# Mutating a minibinder against a DUF6193 family protein

The binder covers a patch of strands and loops where aromatic side chains lie among serines and arginines. This surface belongs to a DUF6193 family natural product biosynthesis protein from Actinomycetes.

Target sequence: MLTRRGEVVELGPARVVAAEWQWLRQRADETDRPSHRALIEAAYDEPRLRQLYPYMSHSVLNFSTTTGYPFSPSPVSLGALGSHSNFRVWRRSEVLGETATAAQAVALAVSHLPADLGPAVAGRYEA

Starting binder, a helical design of 88 residues: MNHEDFSQEEKHDIYDFLSNDDFFDEAMEIDDDEELMKFLKQISEHFDNKDLLMFVLKNEIEFYKNEGMMPEYLKFLERLLKVAEKNQ

A model of the two together, with the target as the first chain:
């Protein structure tokens, strides 16, 4: 996989995505934020989101269609609101709804995903 | 800048910071502008790779501008970027 000539052998995109989910889920287990953990685990259980590259900024879980930076615009974004078990779903600047559970937030998000959305691809996003 | 020049560990360090609200929450509690700027300077100095920090901040700022959400967090990022650029 990796070479010792000072080069980094890049993993295929599916392995990069899986590794990033593993990192994110491990990080969520290490923090004392139950709503963040609930959101990340619910999203990981959903195949249509699990195929995308996840990143969390502030309290918002986002998804990139590319594995490299800069990331794509997120097709949907999921937020854990404050210290309560309330969740919010966005598409761009549009609030799609709020839900009482992470599973409901993921279901709402999935209902708004583009039909032709496929696995994240290698490289950076180019508009 | 080519993001391919940065390691996954360096990106994870910055994204671990971005996913942690403690610094943002602390910044929101500081009333004095001089004290706030000192705090933001300390944050920027934590990162060894200032070029990567600024690159990530610029893209995160663009993201939050385009998504139209979390205006106080956007302001925090903009101030942090300004401090990081000033210390180049």
């Amino acid at each position: 996989m990796l070479t010792r000539r000072g080069e980094v052998v890049e993993l295929g995109p599916a392995r990069v995505v899986a590794a990033e989910w593993q990192w994110l889920r491990q990080r969520a287990d290490e923090t004392d934020r139950p709503s963040h953990r609930a959101l990340i685990e619910a999203a990981y259980d959903e195949p249509r989101l699990r195929q995308l590259y996840p990143y969390m900024s502030h309290s918002v879980l986002n998804f990139s269609t590319t594995t490299g930076y800069p990331f794509s615009p997120s097709p949907v974004s999921l937020g854990a609101l404050g210290s309560h078990s309330n969740f919010r779903v966005w598409r761009r600047s549009e609030v799609l709804g709020e839900t009482a559970t992470a599973a409901q937030a993921v279901a709402l998000a999935v209902s708004h995903l583009p039909a032709d959305l496929g696995p994240a691809v290698a490289g950076r996003y180019e508009a | 800048m080519n993001h391919e020049d940065f390691s996954q560990e360096e990106k994870h360090d910055i994204y671990d910071f971005l996913s942690n609200d403690d610094f943002f929450d602390e910044a929101m509690e500081i009333d004095d502008d001089e004290e706030l700027m000192k705090f933001l300077k300390q944050i920027s100095e934590h990162f060894d790779n200032k070029d990567l920090l600024m690159f990530v901040l610029k893209n995160e700022i663009e993201f939050y501008k385009n998504e139209g959400m979390m205006p106080e967090y956007l302001k925090f990022l903009e101030r942090l970027l300004k401090v990081a650029e000033k210390n180049q």

All structures and binding effects described here are computed predictions, not measurements. Each mutant is compared with the current lead, initially the starting binder. Target residues are labelled as such; all others belong to the binder.

## p.Glu67Asp

Glu67, in helix 4, forms a salt bridge with target Arg92 and a backbone hydrogen bond with target Ser93. Shortening it to aspartate is expected to reduce affinity. No reliable binding mode emerges, perhaps because the carboxylate needs glutamate's reach.

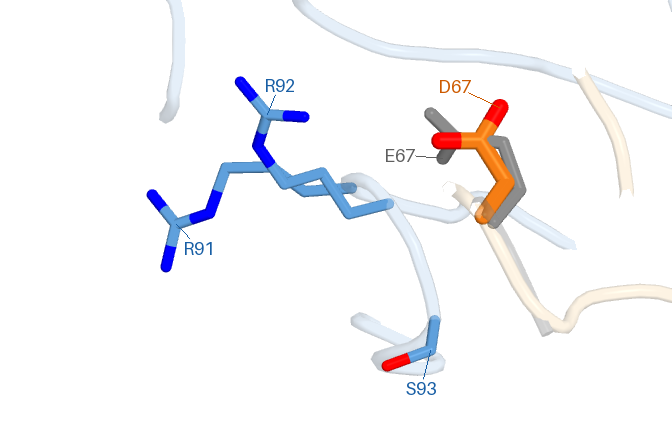
p.Glu67Asp beside target Arg91, Arg92 and Ser93, with the old side chain gray, the new one orange and target residues blue. In every panel, a dashed line is a polar contact in that particular model; a bond that most other predictions lack is treated as absent in the text.

## p.His3Val + p.Glu67Trp

Valine replaces His3, a loop residue with no lasting target contact, while tryptophan replaces the salt-bridging Glu67. The mutant ranks lower. Its placement is uncertain; losing the charge is a plausible, unisolated cause.

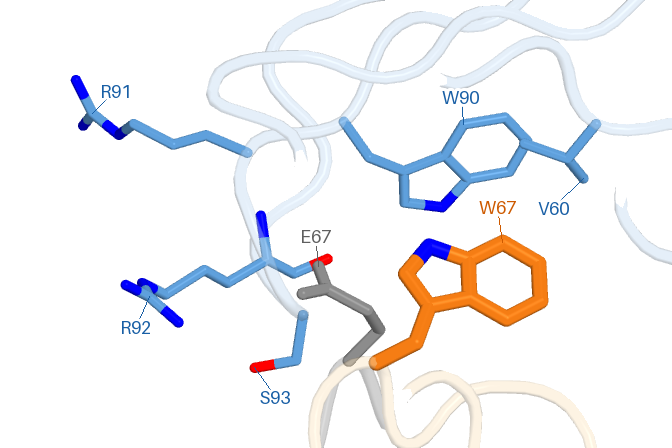
p.Glu67Trp near target Trp90, Arg92 and Ser93.

## p.His3Trp + p.Met69Leu

His3 becomes tryptophan, and Met69, a loop residue resting against target Trp90, becomes leucine. The pair scores below the current lead. Without a dependable model of the complex, neither mutation can be blamed.

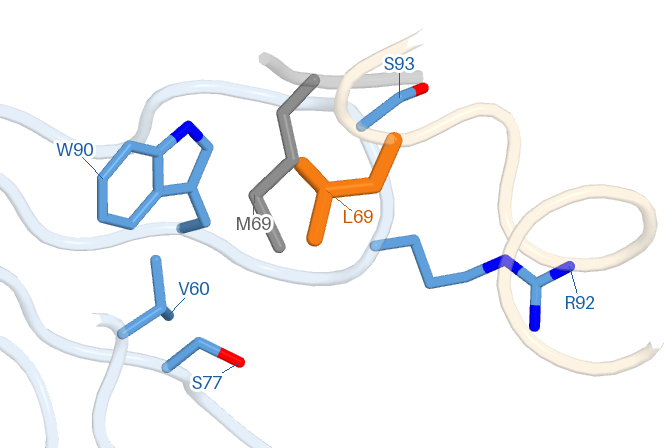
p.Met69Leu near target Val60, Trp90 and Arg92.

## p.Tyr15Phe

Tyr15, in helix 1, lies against target Tyr69 and Phe71 and hydrogen-bonds to the former. On removing its hydroxyl, predicted affinity increases, and this mutant becomes the current lead.

Phe15 keeps both aromatic neighbours and adds target Tyr55. The binder shifts: helix 1 leaves target Glu20 and Trp23 and gains hydrogen bonds to target Arg5 and Thr67. A nonpolar ring probably suits this aromatic cluster because it has no hydroxyl to satisfy.

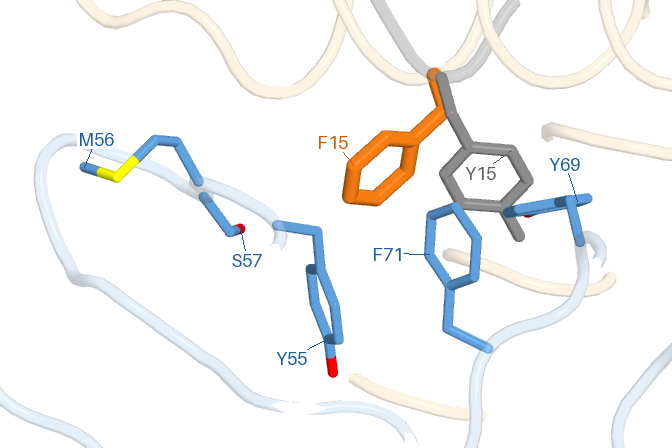
p.Tyr15Phe with target Tyr55, Tyr69 and Phe71, the old binder superposed on the new pose.

## p.Glu67Met

Methionine puts an uncharged chain of similar length in place of Glu67, still paired with target Arg92. The modelled interface deteriorates. Met67 makes a backbone hydrogen bond to target Ser93 but no salt bridge, suggesting that length alone is insufficient.

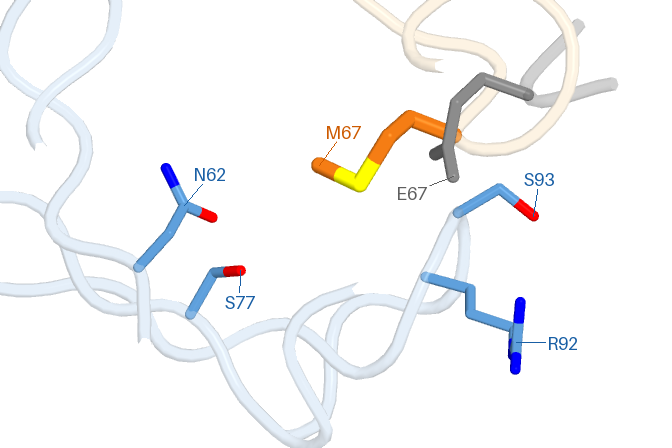
p.Glu67Met beside target Arg92 and Ser93.

## p.His3Ala + p.Glu67Gln

Alanine replaces the unengaged His3, and glutamine neutralizes Glu67 opposite target Arg92. The combination ranks lower. Ala3 touches target Arg124, and Gln67 hydrogen-bonds to target Ser77 and Ser93, but these contacts apparently cannot offset the missing salt bridge.

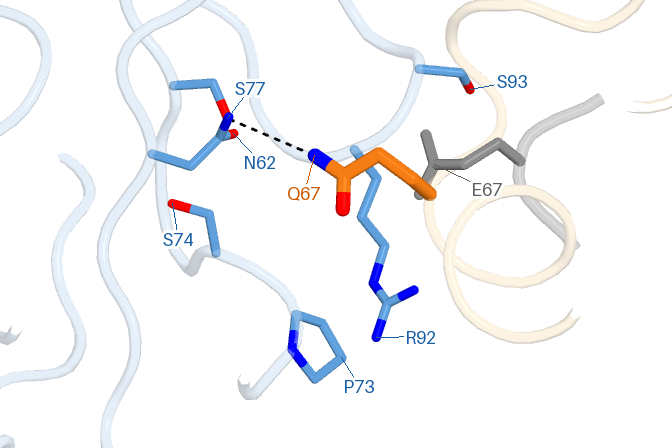
p.Glu67Gln among target Ser77, Arg92 and Ser93.

## p.Asn59Ala

Asn59, in helix 4, sits against target Tyr69 and Pro70. Truncating it to alanine is expected to reduce affinity. Ala59 reaches only the tyrosine, so the longer side chain probably helps fill the space against this loop.

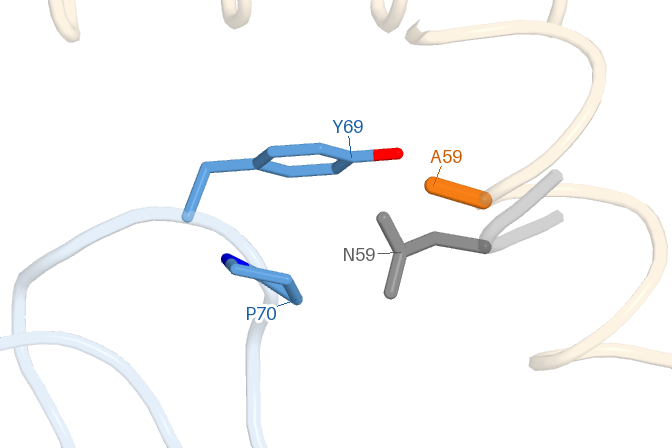
p.Asn59Ala beside target Tyr69 and Pro70.

## p.Gln8Phe

Phenylalanine replaces Gln8 of helix 1, which touches target Val9 and Gly68 and hydrogen-bonds to the backbone of target Thr67 and Tyr69. Predicted affinity is essentially unchanged, and the mutation is not kept. Phe8 spreads across target Arg5, Val9, Val16, Thr67 and Gly68, seemingly trading hydrogen bonds for packing of similar value.

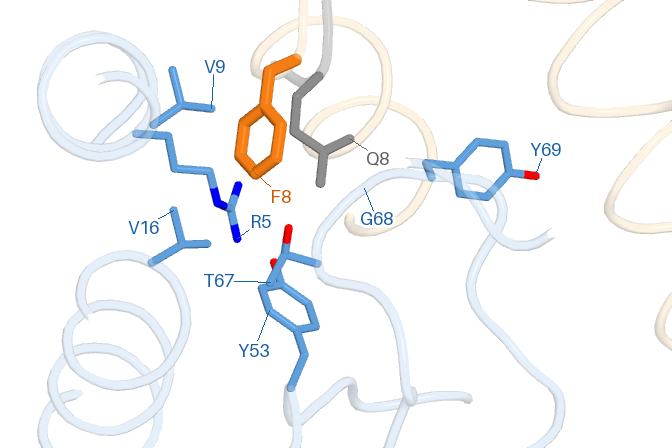
p.Gln8Phe among target Arg5, Val9, Val16, Thr67 and Gly68.

## p.Asn59Ala + p.Glu67Gln

These mutations alter Asn59, against target Tyr69 and Pro70, and Glu67, paired with target Arg92. The mutant scores below the current lead. Ala59 again loses the proline, while Gln67 exchanges the salt bridge for contacts with target Pro73 and Ser74. Both losses may contribute.

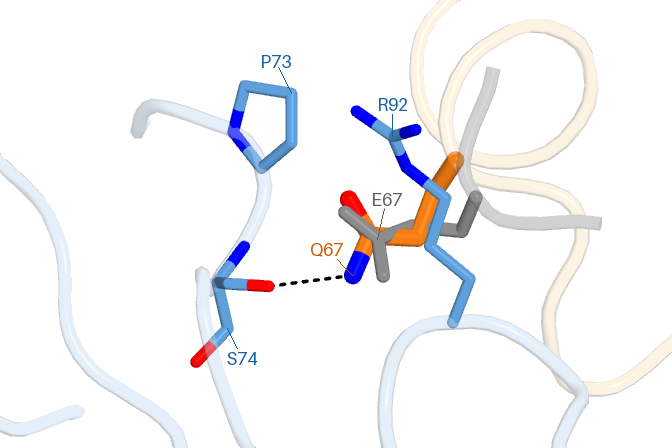
p.Glu67Gln with target Pro73, Ser74 and Arg92, the old binder overlaid on the new pose.

## p.Ser19Thr + p.Met69Arg

Ser19, in helix 1, touches target Ser57 and hydrogen-bonds to the backbone of target Met56 and His58. It becomes threonine, while Met69, now against target Ser93, becomes arginine. The modelled interface improves, and both mutations are carried forward.

Thr19 retains the target Ser57 and His58 contacts. Arg69 lies against target Trp90 and hydrogen-bonds to the backbone of target Arg92, while Phe24 and Tyr73 engage target His58. Arginine can combine aromatic packing with hydrogen bonding, which may help here, though neither mutation is tested alone.

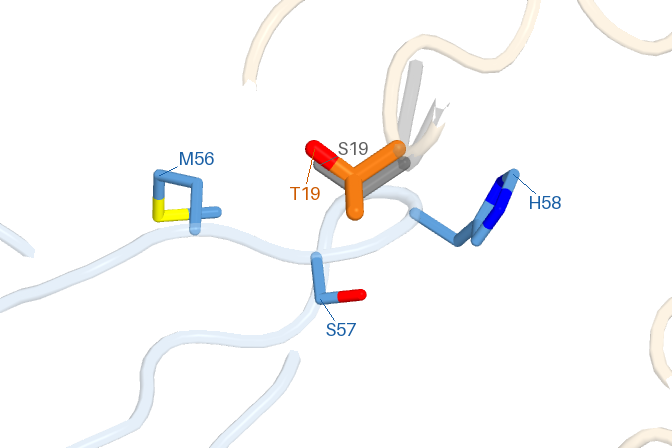
p.Ser19Thr beside target Met56, Ser57 and His58.

## p.Gln8Met + p.Leu18Thr

Methionine replaces Gln8, which contacts target Gly68 and the backbone of target Tyr69. Threonine replaces Leu18, a helix 1 residue that grazes target His58. Predicted affinity decreases sharply, and no credible pose remains. Since position 8 earlier tolerated phenylalanine, suspicion leans toward losing Leu18, which may support the binder's fold.

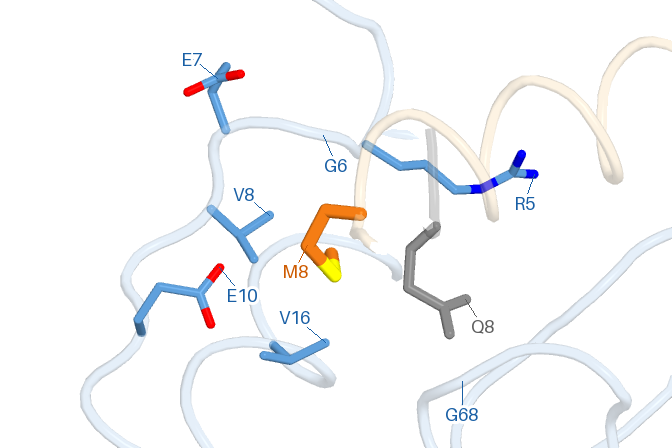
p.Gln8Met near target Arg5, Val16 and Gly68, the mutant superposed on the earlier design's pose.

## p.Phe63Trp

Phe63, in helix 4, only brushes target Tyr55 and Pro73. With tryptophan here, the mutant ranks about level and is set aside. Trp63 hydrogen-bonds to target Tyr55 and packs against it and target Asn62, but Tyr73 loses its hydrogen bond to target His58, possibly cancelling the gain.

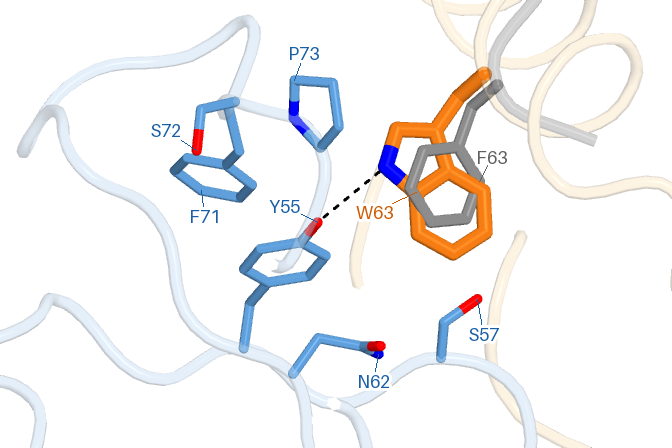
p.Phe63Trp near target Tyr55, Asn62 and Pro73.

## p.Leu18Asn + p.Val56Leu

Leu18, at the edge of target His58, becomes asparagine. Val56, which contacts target Tyr69 from helix 4 through packing and a backbone hydrogen bond, becomes leucine. The mutant ranks far lower and cannot be placed reliably. A polar residue at position 18 again accompanies a large decline, although crowding by Leu56 could also be responsible.

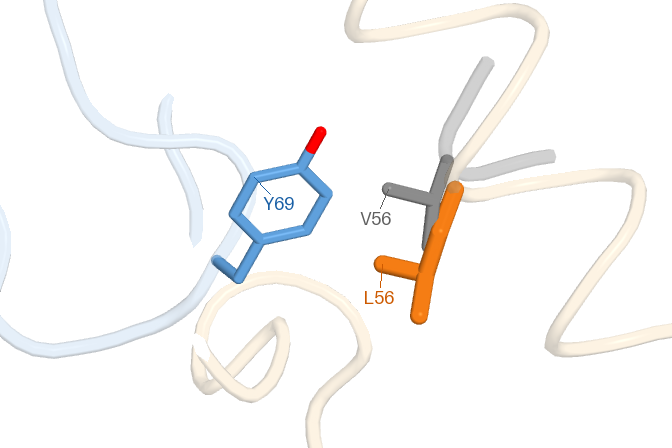
p.Val56Leu beside target Tyr69, the mutant overlaid on the earlier design's pose.

## p.Val56Ser + p.Glu67Gln

Serine replaces Val56 against target Tyr69, and glutamine replaces Glu67, which now touches target Arg92 and shares a backbone hydrogen bond with target Ser93. The modelled interface deteriorates markedly. Ser56 keeps its backbone hydrogen bond but loses the packing, and Gln67 makes only glancing contacts. Loosening two sites together may explain the large drop.

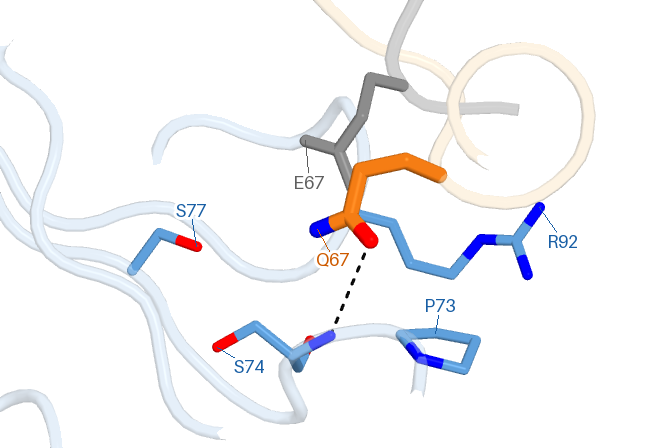
p.Glu67Gln near target Pro73, Ser74, Ser77 and Arg92.

## p.Arg69Ile + p.Met70Val

β-branched residues replace two loop neighbours: Arg69, which contacts target Trp90 and the backbone of target Arg92, and Met70, which rests on target His58. The pair is expected to reduce affinity greatly. Ile69 keeps the tryptophan contact but loses the hydrogen bond, and Val70 has no persistent target contact. This loop seems to need long, flexible side chains.

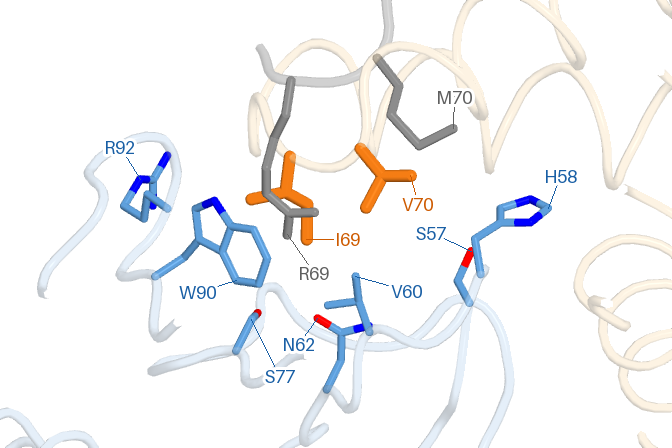
p.Arg69Ile + p.Met70Val near target His58, Val60, Trp90 and Arg92.

## p.Lys11Leu

Lys11, in helix 1, packs against target Tyr69 and hydrogen-bonds to its backbone. The leucine mutant scores above the current lead and takes its place. Leu11 keeps only the packing, so the contacts alone do not explain the gain; a nonpolar side chain may be cheaper to bury beside the ring.

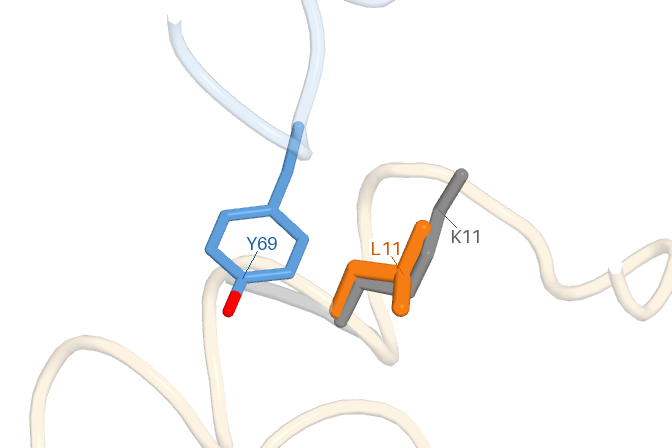
p.Lys11Leu beside target Tyr69.

## p.Asn20Asp

Aspartate adds a negative charge in place of Asn20, a loop residue in marginal contact with target His58. Predicted affinity holds steady, and the mutation is not adopted. Asp20 remains equally peripheral and forms no salt bridge, which probably explains the neutral result.

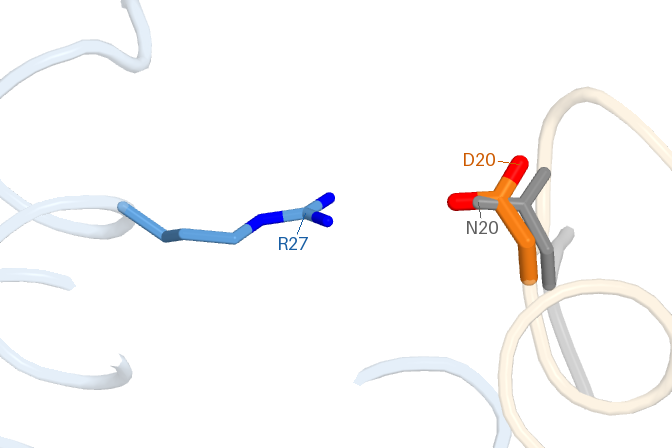
p.Asn20Asp with target Arg27.

## p.His12Leu + p.Phe63Trp

Leucine replaces His12, which touches target Phe71 from helix 1, and tryptophan replaces Phe63, now lightly touching target Tyr55 and Asn62. The mutant scores on a par with the current lead, which stands. Leu12 adds target Arg5, and Trp63 again hydrogen-bonds to target Tyr55, yet these extra contacts bring no evident benefit.

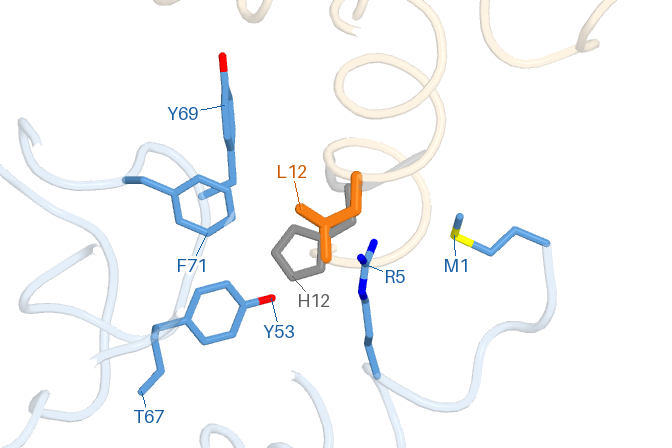
p.His12Leu near target Arg5, Tyr69 and Phe71.

## The resulting design

The best design carries p.Lys11Leu + p.Tyr15Phe + p.Ser19Thr + p.Met69Arg. It ranks far higher than the starting binder, and its interface is predicted with confidence.

Final sequence: MNHEDFSQEELHDIFDFLTNDDFFDEAMEIDDDEELMKFLKQISEHFDNKDLLMFVLKNEIEFYKNEGRMPEYLKFLERLLKVAEKNQ

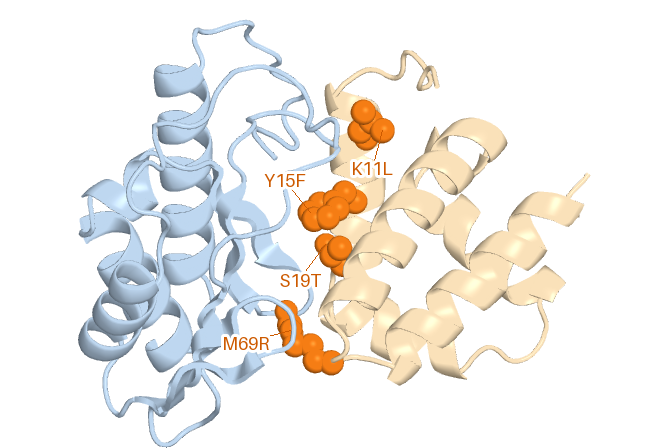
The final complex, with the target pale blue, the binder pale orange and side chains that differ from the start as orange spheres.

## What the target wants from a binder

The predictions favor close packing around target Tyr69. Leu11 and Phe15 supply nonpolar side chains, the latter also reaching target Tyr55 and Phe71, while Phe55, Val56, Asn59 and Glu60 meet the tyrosine from helix 4.

Target His58 forms a second focus, receiving hydrogen bonds from Asp21, Tyr73 and the Thr19 backbone, and packing from Phe24 and Met70. Nearby, the models favor a long arginine at position 69 against target Val60 and Trp90. They prefer glutamate at position 67, beside target Arg92, over every replacement tried, even though the final model shows packing there rather than a salt bridge.

The predictions argue against shortening or neutralizing Glu67 and against truncating Asn59. On the weaker evidence of paired mutations, they also disfavor polar residues at position 18, replacing Val56, and branched residues at positions 69 and 70. Extra bulk at positions 8 and 63 is tolerated but offers no predicted gain in affinity.